Mutating a nanobody against a Nitrospirota response regulatory domain

The target's only tryptophan sits in a loop at the edge of the site, beside helices that mix hydrophobic side chains with glutamates. The target is a response regulatory domain-containing protein from Nitrospirota, possibly a single domain of it, and the binder is a nanobody. All structures and binding effects here are computed, not measured.

Target sequence: MAEKILVVDDELLILSVIEKALSKEGYKIIKARNMEEFIISLRQAPFNMLITDVYMDWNTADGIISEVKEVSPSIKVLCMSGSADKSKKYPFIEKPFKISDLRKKVRDILDELS

Starting nanobody: QVQLVESGGGLVQAGGSLRLSCAASGSDVSHLNRGWYRQAPGKQRDFLAVIMPGGKAFYADSVKGRFTISRDNAKNTAYLQMNSLKVEDTAVYYCAASRRISLLFAYWGQGTQVTVSS

The two are predicted to dock like this:
Amino acid sequence: MAEKILVVDDELLILSVIEKALSKEGYKIIKARNMEEFIISLRQAPFNMLITDVYMDWNTADGIISEVKEVSPSIKVLCMSGSADKSKKYPFIEKPFKISDLRKKVRDILDELS
Amino acid sequence: QVQLVESGGGLVQAGGSLRLSCAASGSDVSHLNRGWYRQAPGKQRDFLAVIMPGGKAFYADSVKGRFTISRDNAKNTAYLQMNSLKVEDTAVYYCAASRRISLLFAYWGQGTQVTVSS
């Protein structure tokens, strides 16, 4: 089965770029740009990975991660930020990012042994 | 435990309004998110609205601007004000209460029928 990645960001163009970049690597990408899409996407659990923007007007990264862990307790997490975040509880990629950096980061995180 | 009972459904003409109520009993649910879903015949149950304990609300695009969710914690009750009703709003309406904004592991009501005639 293809590894399934949920991507949460309220910027539609960012979602499209990530989907195209990661689908070429064989991942199944589920996108959510708002609250309604996020709720619907949870029906497609379990997920291998969550990629989430740090701040959205309808939730935060911590809130999103907490909700997803109810349906995917062992989820691997990658946060996206437009600026450096001193509190780095989760792996993180700064926007704007190179597609090659995104792909490497995703593969490294998914390959980590617990 | 927590029981949720919807009321206020019925028959209404297109363009009309209805107010649904969702009364909770068994324990206080003021700390929970309250929400509304609906299910039309042959379709999946669709998210409509959720209101957080602090009063912040979120809506499905299909009902934004026409429907308003509210809560009265003193009465342990959530409401859905439905305005400018359309025939396609015909469905069974369900309320829910959950610690999760996604309404995972929610307590659910039995549902109330709303029928919008043209």

Numbering is sequential along each chain, not by an antibody scheme. The nanobody's CDR2 loop meets target Met35, Asp57 and Trp58, and its CDR3 loop lies along target Glu67, Glu70 and Val71. Its framework touches target Glu36, Ile39 and Arg43. Mutations are always in the nanobody, and each mutant is made from and compared with the reference, the best design so far.

1. Problem: Classify the predicted effect of Arg100→Ala/Ile101→Arg/Leu104→Trp on binding as increased, decreased or unchanged. Solution: Greatly decreased. In the reference CDR3, Arg100 forms a salt bridge with target Glu70, Ile101 lies against target Met35, and Leu104 covers target Leu42 and Val71. The mutant has no reliable pose. Lost charge pairing, a charge beside methionine or excess bulk could each contribute.

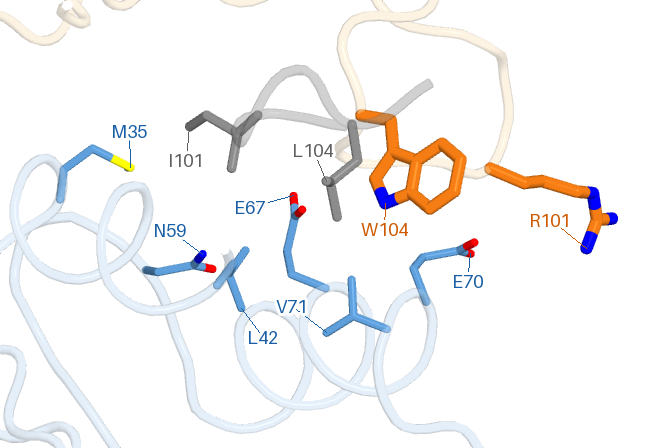
Leu104→Trp and Ile101→Arg overlaid on the reference pose near target Met35, Leu42 and Val71, with old side chains gray, new ones orange and target residues blue. Dashes in these pictures mark polar contacts in a single prediction; the discussion ignores those that don't recur across predictions.

2. Problem: Does Arg100→Lys/Phe105→His reduce predicted binding? Solution: No, it roughly holds, and the reference stays. Lysine, also long and positive, keeps the salt bridge to target Glu70 and the hydrogen bond to target Ser66. At CDR3 position 105, histidine trades packing against that glutamate for a hydrogen bond.

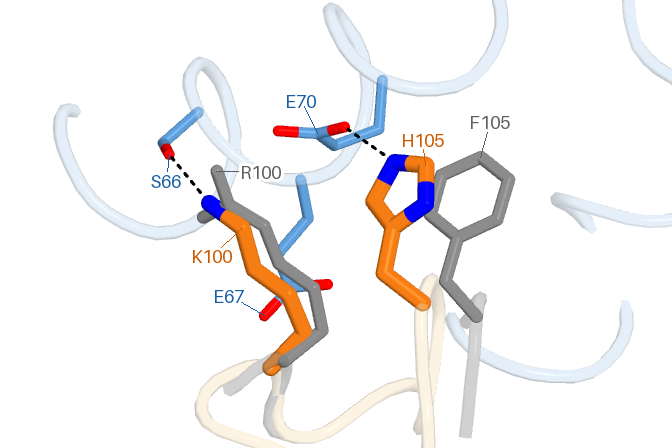
Arg100→Lys and Phe105→His with target Ser66, Glu67 and Glu70.

3. Problem: What happens to predicted binding with Phe58→Tyr/Arg100→Ser/Ile101→Thr? Solution: It gets much weaker, and no pose can be trusted. CDR2's Phe58 normally rests on target Met35 and Trp58. Tyrosine keeps the ring, so the smaller polar replacements in CDR3 seem likelier causes, though neither is isolated.

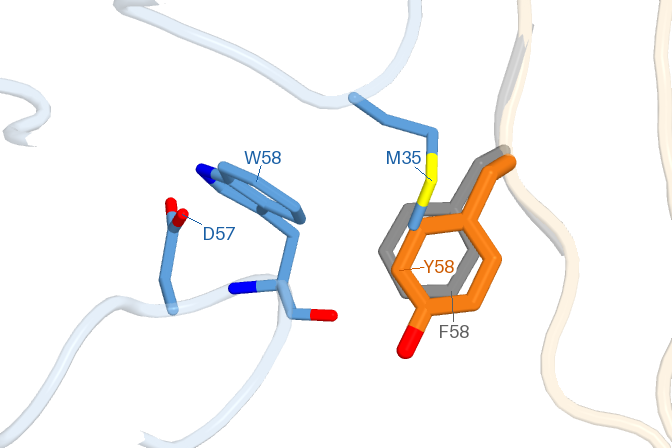
Phe58→Tyr overlaid on the reference pose near target Met35, Asp57 and Trp58.

4. Problem: Is Tyr59→Ile/Arg100→His/Phe105→Ser a predicted gain, loss or wash? Solution: A gain, and this mutant becomes the reference. His100 gives up the salt bridge but still packs against target Glu67 and Glu70. Ser105 hydrogen-bonds to the latter, plausibly suiting a carboxylate better than phenylalanine does. In CDR2, Ile59 grazes target Glu36, where tyrosine had no steady contact. The three share the credit.

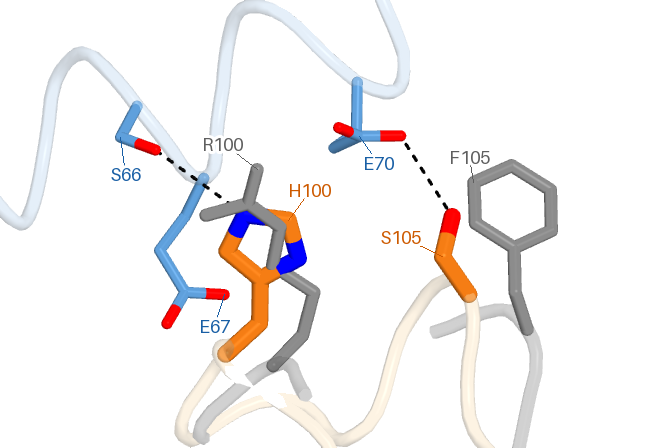
Arg100→His and Phe105→Ser with target Ser66, Glu67 and Glu70.

5. Problem: Classify the predicted effect of His100→Lys/Ile101→Val/Ser105→Thr on binding. Solution: Decreased. Lysine restores the salt bridge to target Glu70, but Thr105 loses the hydrogen bond to it. The shorter Val101 keeps target Met35 yet misses target Trp58, which isoleucine reaches in this reference. Charge pairing apparently cannot offset these losses.

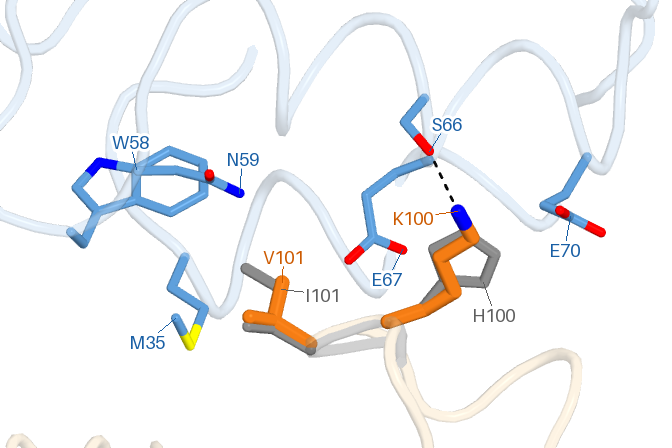
Ile101→Val and His100→Lys with target Met35, Trp58, Glu67 and Glu70.

6. Problem: Does Val50→Met/Ser105→Asp reduce predicted binding? Solution: Yes, it does. CDR2 position 50 touches target Met35 with either side chain. Asp105 replaces a hydrogen bond to target Glu70 with a nearby negative charge, making repulsion the likelier explanation.

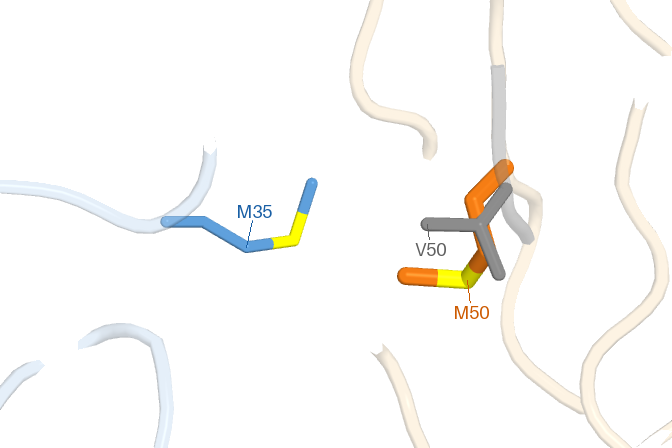
Val50→Met with target Met35.

7. Problem: What happens to predicted binding with Lys56→Arg/Ile101→Leu/Ser102→Asp? Solution: It falls sharply, leaving no dependable pose. In the reference, CDR2's Lys56 hydrogen-bonds to the backbone of target Asp57, and CDR3's Ser102 to target Glu67. Aspartate could repel that glutamate, while leucine's different branching may fit less well against target Met35.

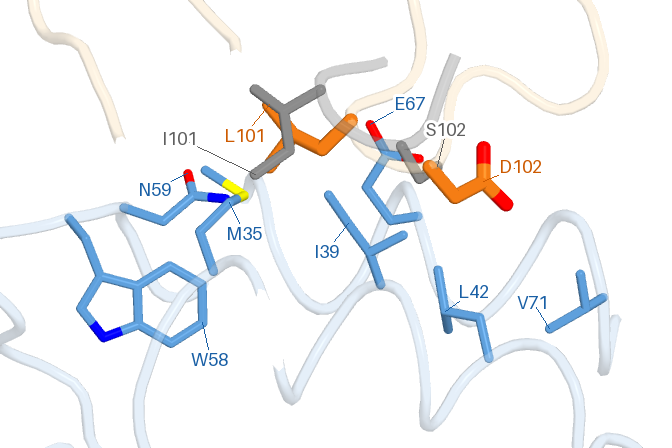
Ile101→Leu and Ser102→Asp with target Met35, Trp58 and Glu67.

8. Problem: Is Val50→Leu/Phe58→Tyr a predicted gain, loss or wash? Solution: A loss. Both positions still touch target Met35, but Tyr58 drops the contact with target Trp58, and His100 loses its hydrogen bond to target Ser66. Enlarging two neighbors of one methionine may shift the fit.

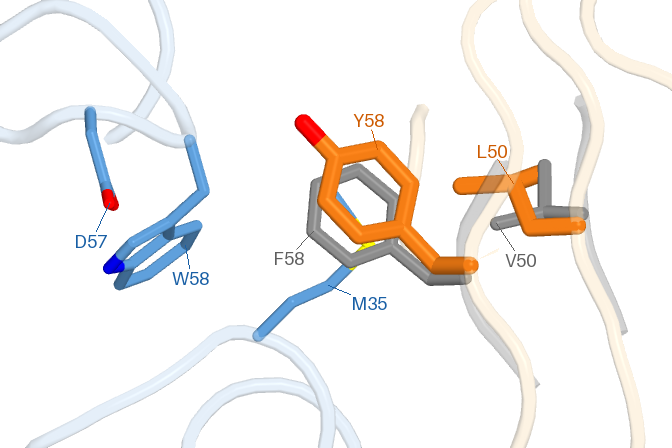
Phe58→Tyr and Val50→Leu with target Met35, Asp57 and Trp58.

9. Problem: Classify the predicted effect of Phe58→Tyr/Ile101→Phe on binding. Solution: Increased, giving a new reference. Isoleucine packed against target Met35 and Trp58, whereas Phe101 spreads across target Met35, Phe38, Asn59, Gly63 and Glu67. Leu104 also regains target Leu42 and Val71. Tyr58 again touches only the methionine, so the broad ring at 101 probably drives the gain.

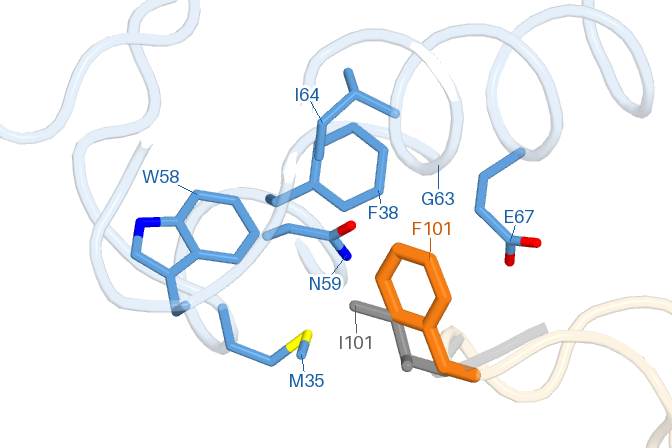
Ile101→Phe with target Met35, Phe38, Asn59, Gly63 and Glu67.

10. Problem: Does Phe101→Leu/Ser105→Asn reduce predicted binding? Solution: Yes, severely, and the pose becomes uncertain. Ser105 only brushes target Glu70 in this reference, while Phe101 packs widely around target Phe38. Losing the ring probably matters more, since leucine offers less surface.

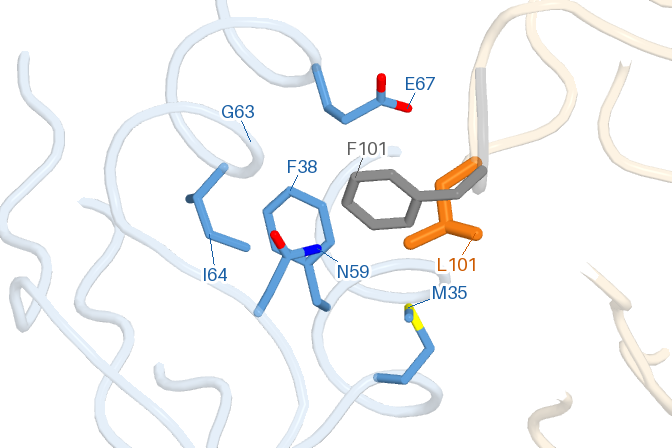
Phe101→Leu overlaid on the reference pose near target Met35, Phe38 and Gly63.

11. Problem: What happens to predicted binding with Met52→Arg/Lys56→Ala/Leu104→Phe? Solution: It gets weaker. CDR2 position 52 swaps a faint contact with target Met35 for faint ones with target Trp58 and Asn59. Ala56 loses the hydrogen bond to target Asp57. Phe104 keeps target Glu70 and Val71 but misses Leu42, suggesting that leucine's shape suits this patch better.

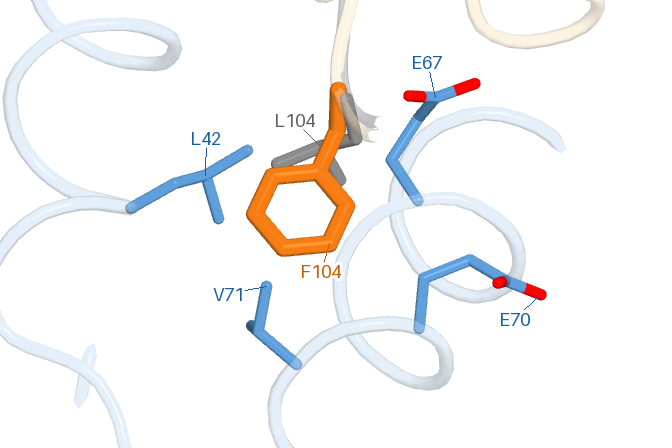
Leu104→Phe with target Leu42, Glu70 and Val71.

12. Problem: Is Met52→Leu/Ser102→Val/Leu104→Arg a predicted gain, loss or wash? Solution: A large loss, without a credible pose. Met52 has little contact to lose. Valine may crowd the spot where Ser102 meets target Glu67, and arginine brings a charge to the hydrophobic target Leu42 and Val71.

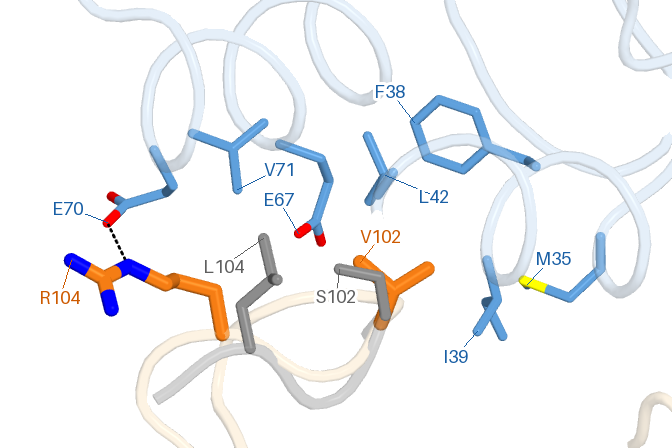
Ser102→Val and Leu104→Arg with target Leu42, Glu67 and Val71.

13. Problem: Classify the predicted effect of Met52→Phe/Ser102→Ala/Leu103→Phe on binding. Solution: Increased, and all three carry forward. Phe52 packs against target Met35, which methionine only grazed, a plausible source of the gain. Ala102 keeps the backbone hydrogen bond to target Glu67, so serine's hydroxyl appears dispensable. CDR3 position 103 has no steady contact before or after.

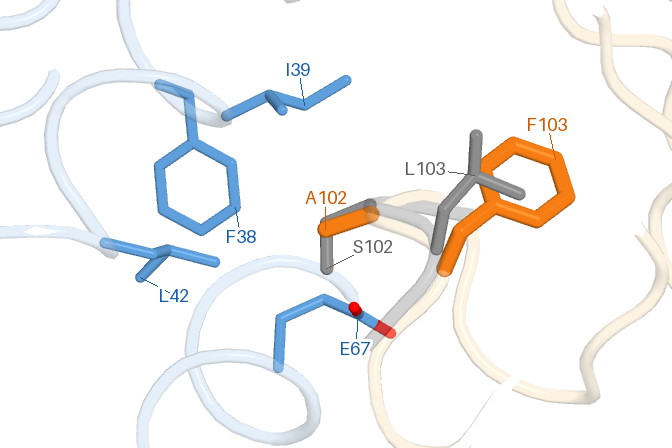
Ser102→Ala and Leu103→Phe with target Phe38, Ile39, Leu42 and Glu67.

14. Problem: Does Tyr58→Arg/Leu104→Gly/Ser105→Val reduce predicted binding? Solution: Yes, greatly, and no convincing pose remains. The mutant removes a ring from target Met35 and Trp58, a hydrophobic side chain from target Leu42 and Val71, and a hydroxyl from target Glu70. Their separate costs are unknown.

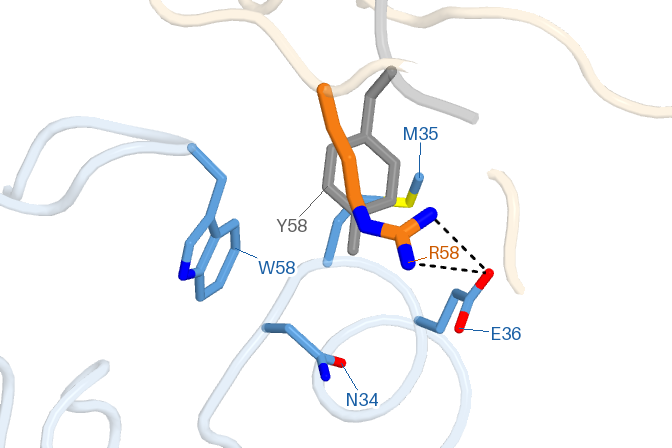
Tyr58→Arg with target Met35, Glu36 and Trp58.

15. Problem: What happens to predicted binding with Gly54→Asp/Ala106→Gly? Solution: It weakens. Neither CDR2 position 54 nor CDR3 position 106 steadily touches the target in either design, though Leu104 slips off target Glu70. The contacts explain little, but exchanging glycines may alter loop shape.

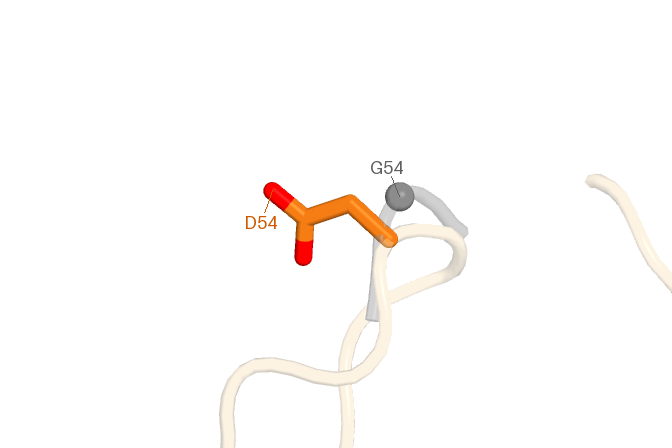
Gly54→Asp, with no target residue close enough to draw.

16. Problem: Is Asp28→Gly/Ile59→Tyr a predicted gain, loss or wash? Solution: A gain, so the reference changes. CDR1 position 28 makes no steady contact either way, and the restored Tyr59 only skims target Glu36. Val50 picks up target Met35 and Ala60 picks up target Glu36, while His100 loses a hydrogen bond to target Glu70. Any benefit seems indirect.

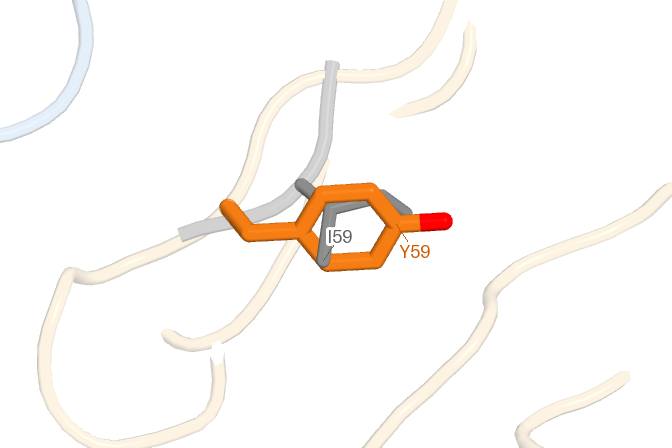
Ile59→Tyr, with no target residue close enough to draw.

17. Problem: Classify the predicted effect of His100→Gly/Phe101→Ile/Ala106→Gly on binding. Solution: Greatly decreased. Gly100 loses histidine's hydrogen bond to target Glu67 and its packing on Glu70. Ile101 reaches target Trp58 but gives up packing on target Asn59, Gly63 and Glu67, and position 106 still makes no contact. A new salt bridge from framework Asp46 to target Arg43 apparently cannot compensate.

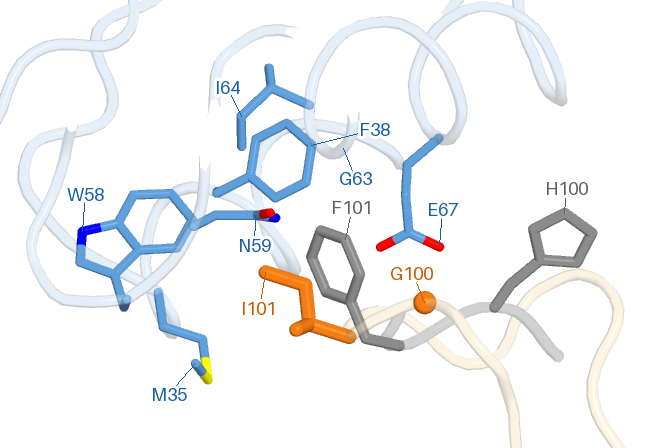
Phe101→Ile and His100→Gly with target Met35, Phe38, Glu67 and Glu70.

18. Problem: Does Phe101→Trp/Ala102→Met reduce predicted binding? Solution: Yes, by a lot, with no trustworthy pose. Phe101 already fits between target Met35 and Gly63, and Ala102 sits close to target Glu67. Enlarging both may overfill the space, although either alone might be responsible.

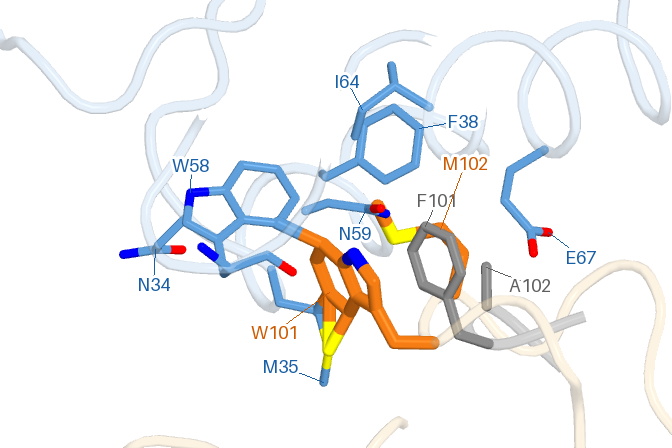
Phe101→Trp and Ala102→Met with target Met35, Phe38 and Glu67.

19. Problem: What happens to predicted binding with Phe52→Leu/Phe101→His? Solution: It gets much weaker. Leu52 loses target Met35. His101 hydrogen-bonds to target Glu67 but no longer packs against target Phe38, Asn59 or Gly63. The new polar contact seems a poor exchange for the hydrophobic surface lost at both positions.

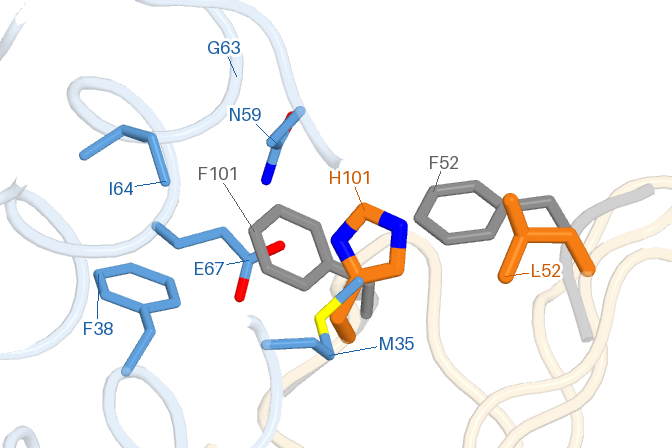
Phe101→His and Phe52→Leu with target Met35, Phe38, Gly63 and Glu67.

The best design is mutant 16, with a confidently modelled interface and far better predicted binding than the start. It carries Asp28→Gly/Met52→Phe/Phe58→Tyr/Arg100→His/Ile101→Phe/Ser102→Ala/Leu103→Phe/Phe105→Ser.

Final nanobody: QVQLVESGGGLVQAGGSLRLSCAASGSGVSHLNRGWYRQAPGKQRDFLAVIFPGGKAYYADSVKGRFTISRDNAKNTAYLQMNSLKVEDTAVYYCAASRHFAFLSAYWGQGTQVTVSS

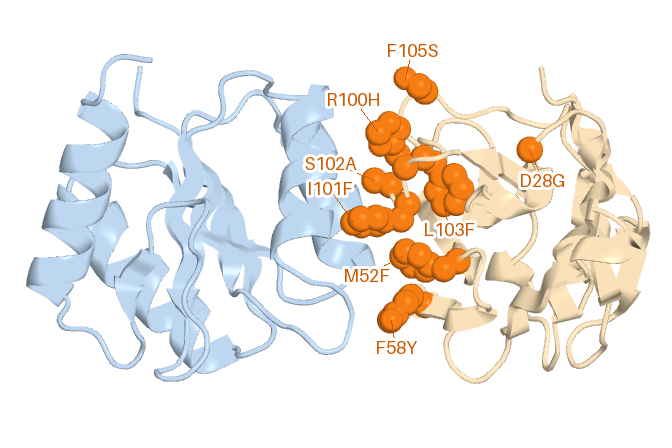
The final complex, with the target pale blue, the nanobody pale orange and side chains that differ from the start as orange spheres.

The predictions favor surrounding target Met35 with hydrophobic side chains: valine at nanobody position 50, aromatic rings at 52 and 58, and phenylalanine at 101, which also reaches target Phe38 and Gly63. Leucine at 104 suits target Leu42 and Val71. Beside target Glu67 and Glu70, they favor histidine at 100 and small residues at 102 and 105, with no salt bridge required. The unmutated framework residues Gln44, Arg45, Phe47, Ala60 and Asp61 complete the interface against target Glu36, Ile39 and Arg43.

The predictions disfavor acids at 102 or 105, very small residues at 100, bulk at 102, and replacing Phe101 or Leu104. Because every mutant combines mutations, each single-position preference remains an inference.